Our starting design is a nanobody that meets its target, a DUF2188 domain-containing protein from Pseudomonas, mainly through CDR3.

The target sequence is: MDDYHLSPTYKGWGLKKEGAERTSKRAATKHELVSSLSDFFDGKTASVKIQKADATIEGERTYSRSADANRLRR

The nanobody, numbered sequentially along its chain, starts as: QVQLVESGGGLVQAGGSLRLSCAASGLTVSDYTMGWFRQAPGKEREFVAAITWLGSIKYADSVKGRFTISRDNSKNTQYLQMNSLKPEDTAVYYCAAGEFLTVRRRSDYEYWGQGTQVTVSS

In CDR3, F100 lies across the target's strands and adjoining loops, with E99 and L101 making contacts on either side. Further along, R105, S107 and E110 reach target residues E18, G19 and R22, among others. D31 in CDR1 and W53 in CDR2 gather around the target's Y10. Every structure and binding effect here is a prediction from evaluating modelled interfaces, and none is measured.

We begin with F100Y and S107W. Carrying both, the binder is predicted to bind like the starting design, which remains the running best. Y100 still rests against the target's S7, T9, G14 and K16, and its hydroxyl allows a hydrogen bond to T23, where phenylalanine only packed. W107 keeps serine's contact with target G19 and its backbone hydrogen bond to K16, while the binder's E110 leaves target R22. Together, the larger side chains seem tolerated but unrewarded.

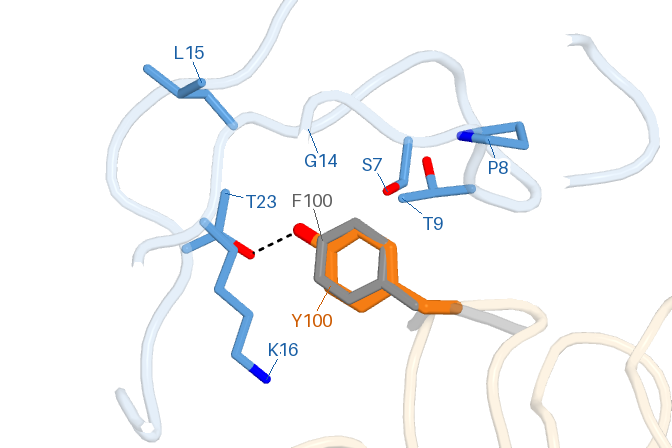
F100Y near target S7, T9, K16 and T23, with the old side chain gray, the new one orange and target residues blue. Dashes in these pictures mark polar contacts in a single prediction; the text follows the consensus of the predictions, so the two can differ.

Were the binder to take on F100W and D108E, the predicted result would be a large loss of binding. The model cannot place this variant reliably. Tryptophan may be too bulky for the phenylalanine's site, but D108, which grazed target K16, grows too, so either substitution could be responsible.

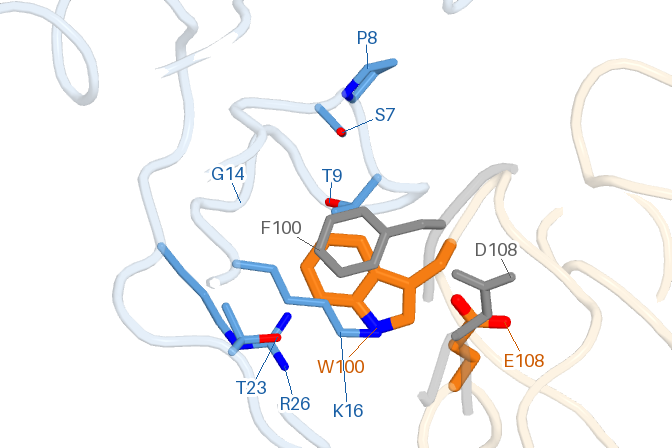
F100W and D108E with target S7, T9, K16 and T23.

If E99Q and S107Q are made, binding is likely to be far poorer, with no dependable pose. E99 touched target T9, hydrogen-bonded to T23 and formed a salt bridge with R26. Glutamine keeps the shape but drops the charge, a plausible cause, though the change at 107, beside target G19, may contribute.

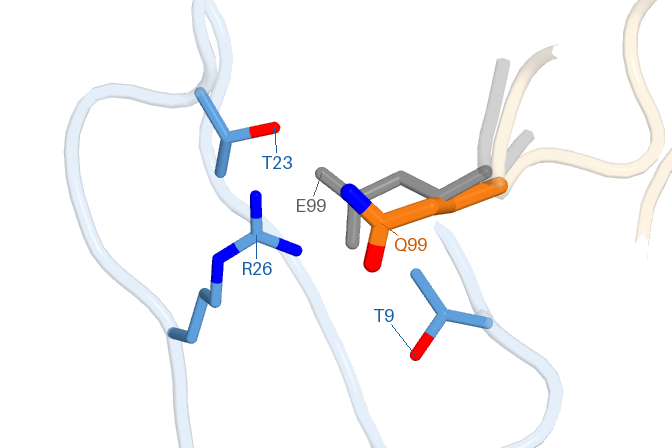
E99Q with target T9, T23 and R26.

Carrying F100V and L101M, the binder is expected to bind far worse than the running best. No trustworthy pose emerges. A short, branched valine probably cannot cover the surface the ring did, and flexible methionine may sit differently from leucine against target A55. We cannot separate the two.

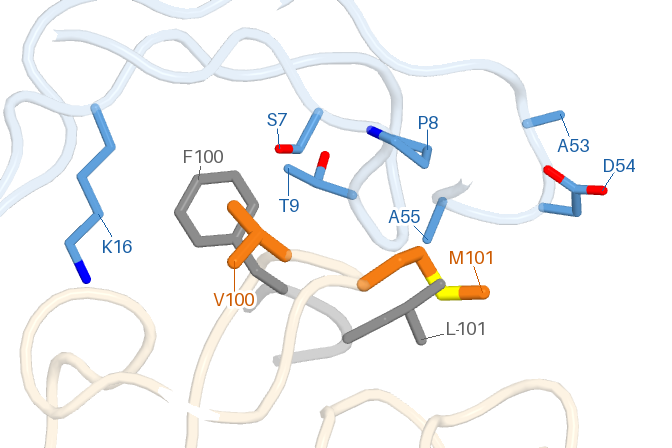
F100V and L101M with target S7, T9, K16 and A55.

Were we to introduce D31G and W53F, the modelled result would be a steep loss of binding, with the binder's position uncertain. D31 lay against target Y10, and W53 against P8, T9 and Y10. Removing one side chain and shrinking the other may leave too little to hold that loop.

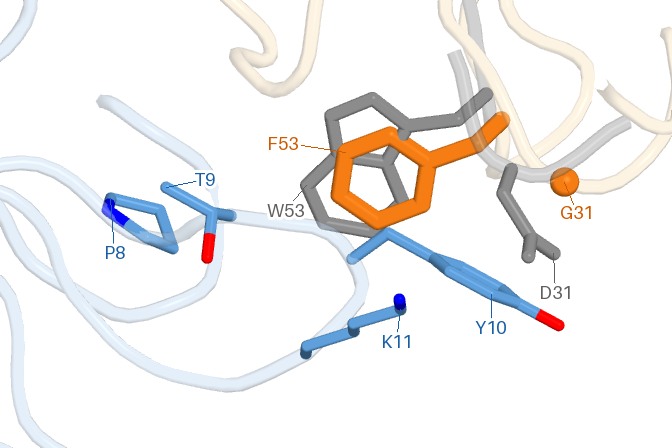
D31G and W53F with target P8, T9, Y10 and K11.

If D31M is made, binding is likely to be better, and this variant becomes the running best. Methionine keeps the contact with target Y10 and extends to K11, although the binder's E99 slips off T9. A long nonpolar side chain probably suits an aromatic ring and a lysine's hydrocarbon stem better than a short carboxylate does.

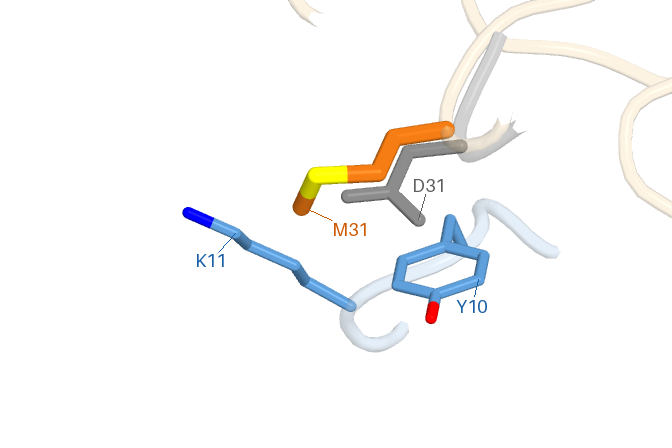
D31M with target Y10 and K11.

Carrying E99K and Y109V on top of M31, the binder is predicted to bind much worse than the running best. It finds no convincing pose. Lysine puts a positive charge where glutamate paired with target R26, so repulsion is a reasonable suspicion. Y109 only brushed target K16, but its ring could also support CDR3's shape.

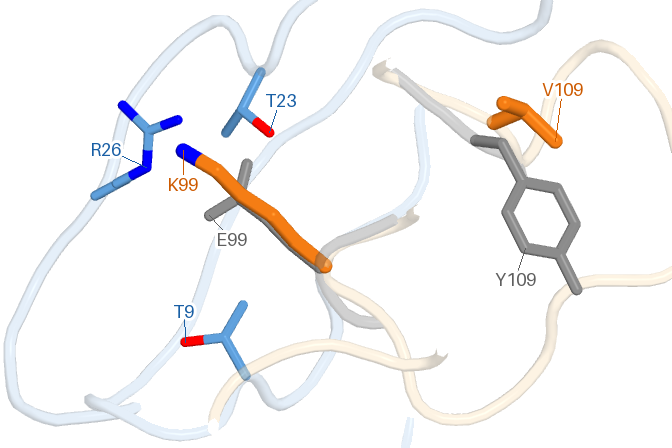
E99K and Y109V, laid onto the earlier design's pose, with target T9, T23 and R26.

Were the binder to acquire L101F and E110D, we would expect a large loss of binding. The model settles on no clear arrangement. Phenylalanine may crowd the spot where leucine met target A55, while aspartate shortens a side chain that, in the running best, lies against target E21.

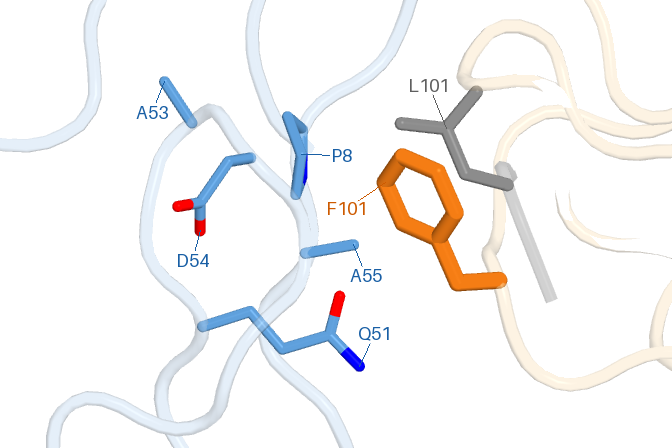
L101F with target P8, A53, D54 and A55.

If E110D is made with Y111N, binding is likely to be comparable, so we keep the running best. D110 now only skims target E21, N111 gives up tyrosine's faint touch on R22, and the binder's E99 returns to T9. Since E110D is tolerated here, suspicion for the previous variant shifts toward L101F.

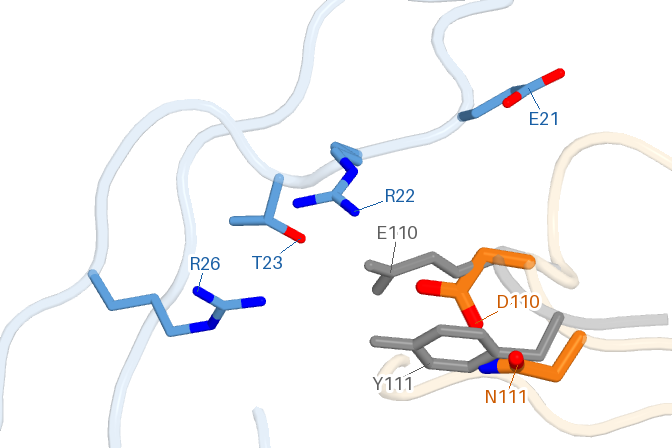
E110D and Y111N with target E21, R22, T23 and R26.

Carrying D108E alone, the binder is predicted to bind far worse than the running best, and its pose is unresolved. This substitution adds just a methylene to a residue at the edge of target K16, and the contacts do not explain the effect. It also means we cannot pin the earlier loss on F100W.

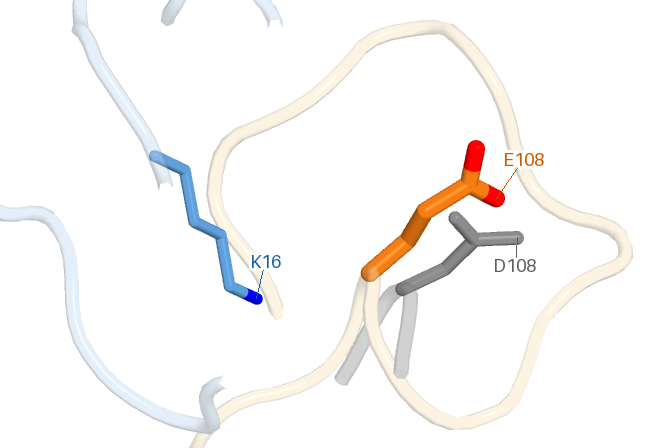
D108E with target K16.

Were M31N and W53F introduced, the computed result would be a loss of binding. N31 touches and hydrogen-bonds to target Y10 but lacks methionine's reach to K11. F53 holds T9 and Y10 but loses tryptophan's contact with P8. The new hydrogen bond apparently does not repay the lost packing, whichever substitution costs more.

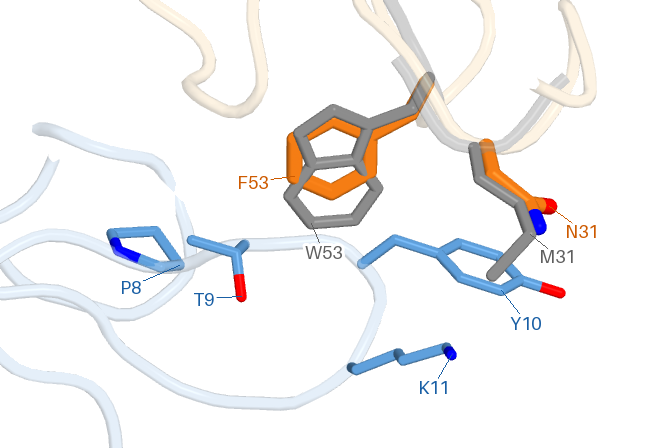
M31N and W53F with target P8, T9, Y10 and K11.

If R105I and D108E are made together, binding is likely to be better, and we carry both into the running best. Isoleucine gives up arginine's salt bridge with target E18 and has no lasting target contact. E108, however, now packs against target H5 and K16 and hydrogen-bonds to H5, and the binder's E99 regains T9.

So the glutamate that was so costly beside R105 is part of a predicted gain beside I105. Perhaps removing the arginine lets CDR3 settle where the longer acid can reach the histidine. We have not seen R105I alone, so the credit belongs to the pair.

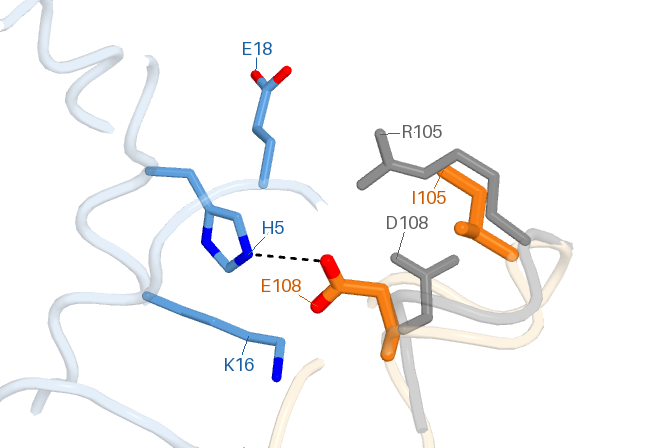
R105I and D108E with target H5, K16 and E18.

Carrying L101F by itself, the binder is expected to bind far worse than this new running best. Again the model cannot position it with confidence, and here the substitution is isolated. The space beside target A55 appears to suit leucine better than a broad, rigid ring.

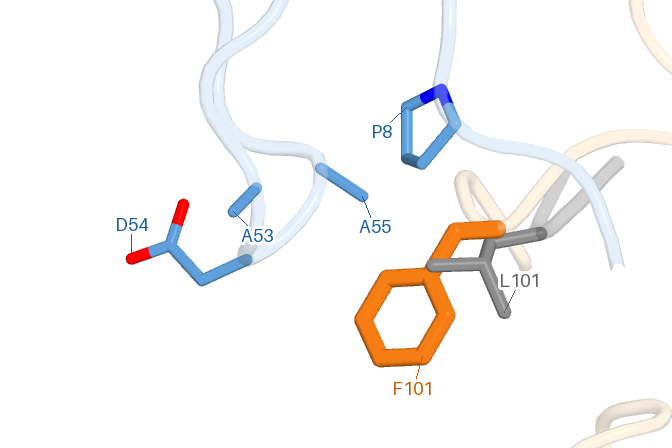
L101F with target P8, A53, D54 and A55.

Were the binder to take on E110D alone, the predicted result would be a loss of binding. Glutamate lightly touched target E21, R22 and R26, whereas aspartate forms a salt bridge with K16. That looks attractive, and the contacts do not readily explain the loss. D110 might compete with the binder's E108 for the lysine, which would fit its being tolerated earlier, alongside D108 and N111.

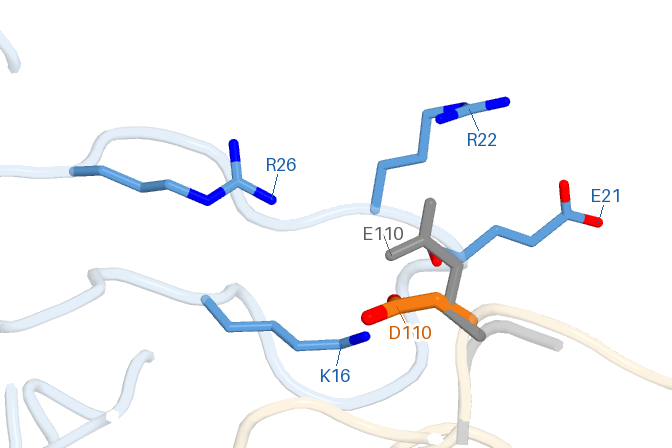
E110D with target K16, E21, R22 and R26.

If M31I and F100I are made, binding is likely to be much poorer, with no credible pose. In the running best, M31 lies on target Y10, and F100 spans H5, S7, T9, G14 and K16. Isoleucine is nonpolar, but it may lack the reach of the one and the flat face of the other.

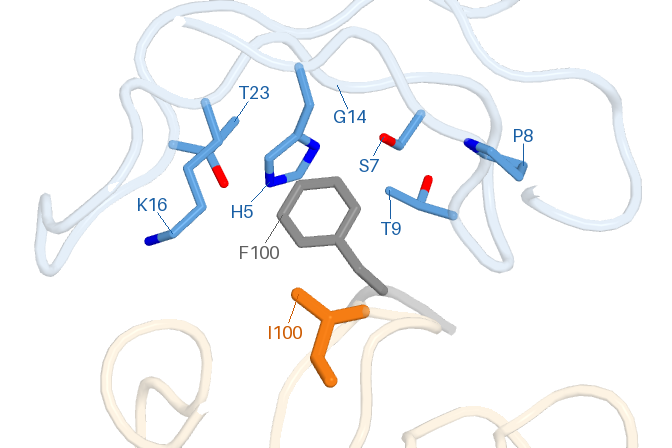
F100I, laid onto the earlier design's pose, with target H5, S7, T9, K16 and T23.

Carrying S30M and E99I, the binder is predicted to bind far worse than the running best, and its placement is again doubtful. S30 hardly met target Y10. Isoleucine at 99 can supply neither the hydrogen bond to T23 nor the salt bridge with R26. Every replacement of E99 has accompanied a large predicted loss, though always with a second substitution.

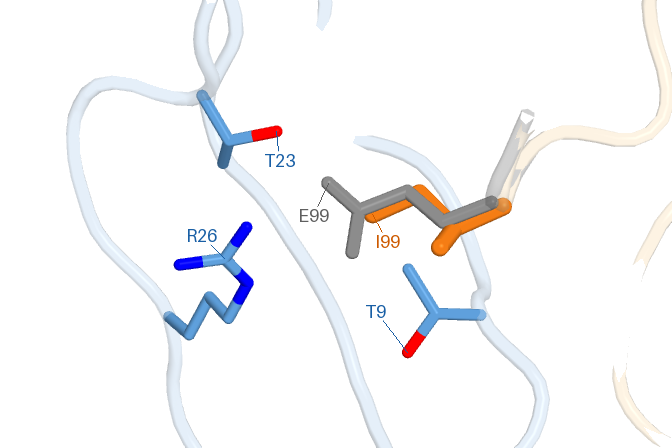
E99I, laid onto the earlier design's pose, with target T9, T23 and R26.

Were the binder to take on L54M and S107T, the predicted result would be an improvement in binding, and both join the running best. M54 in CDR2 just brushes target A53, as leucine did, and T107 rests on G19, as serine did. Threonine's extra methyl might improve the fit, but the contacts neither explain the gain nor assign it.

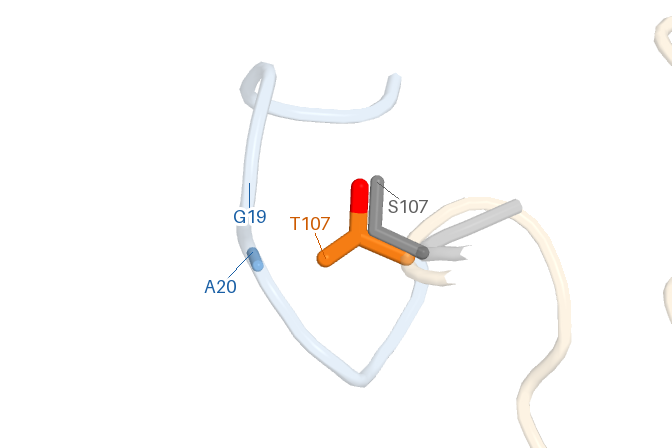
S107T with target G19 and A20.

That gives us the best design overall, carrying D31M, L54M, R105I, S107T and D108E. It is predicted to bind far better than the start, with moderate confidence in the modelled interface.

Its sequence is: QVQLVESGGGLVQAGGSLRLSCAASGLTVSMYTMGWFRQAPGKEREFVAAITWMGSIKYADSVKGRFTISRDNSKNTQYLQMNSLKPEDTAVYYCAAGEFLTVRIRTEYEYWGQGTQVTVSS

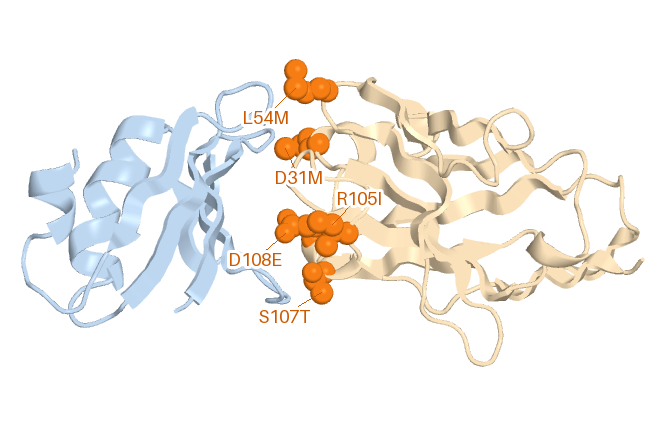
The whole final complex, with the target pale blue, the binder pale orange and side chains that differ from the start as orange spheres.

So what does this target want from a binder? The predictions favor a CDR3 core with an acid at 99 for target T23 and R26, a flat ring at 100 across the strand surface, and leucine at 101 beside A55. Phenylalanine serves at 100, and tyrosine appears tolerated. Around the target's Y10, they favor broad packing from methionine at 31 and tryptophan at 53. Glutamate at 108 is favored for target H5 and K16 when paired with isoleucine at 105. Glutamate is the safer choice at 110, and threonine at 107 comes favored together with methionine at 54.

The clearest things to avoid, on these predictions, are phenylalanine at 101 and glutamate at 108 while R105 remains. Paired substitutions also caution against removing the charge at 99, putting a branched aliphatic side chain at 100, or trimming 31 and 53. And a new hydrogen bond or salt bridge is no guarantee here, since the modelled gains depend on how neighboring side chains fit together.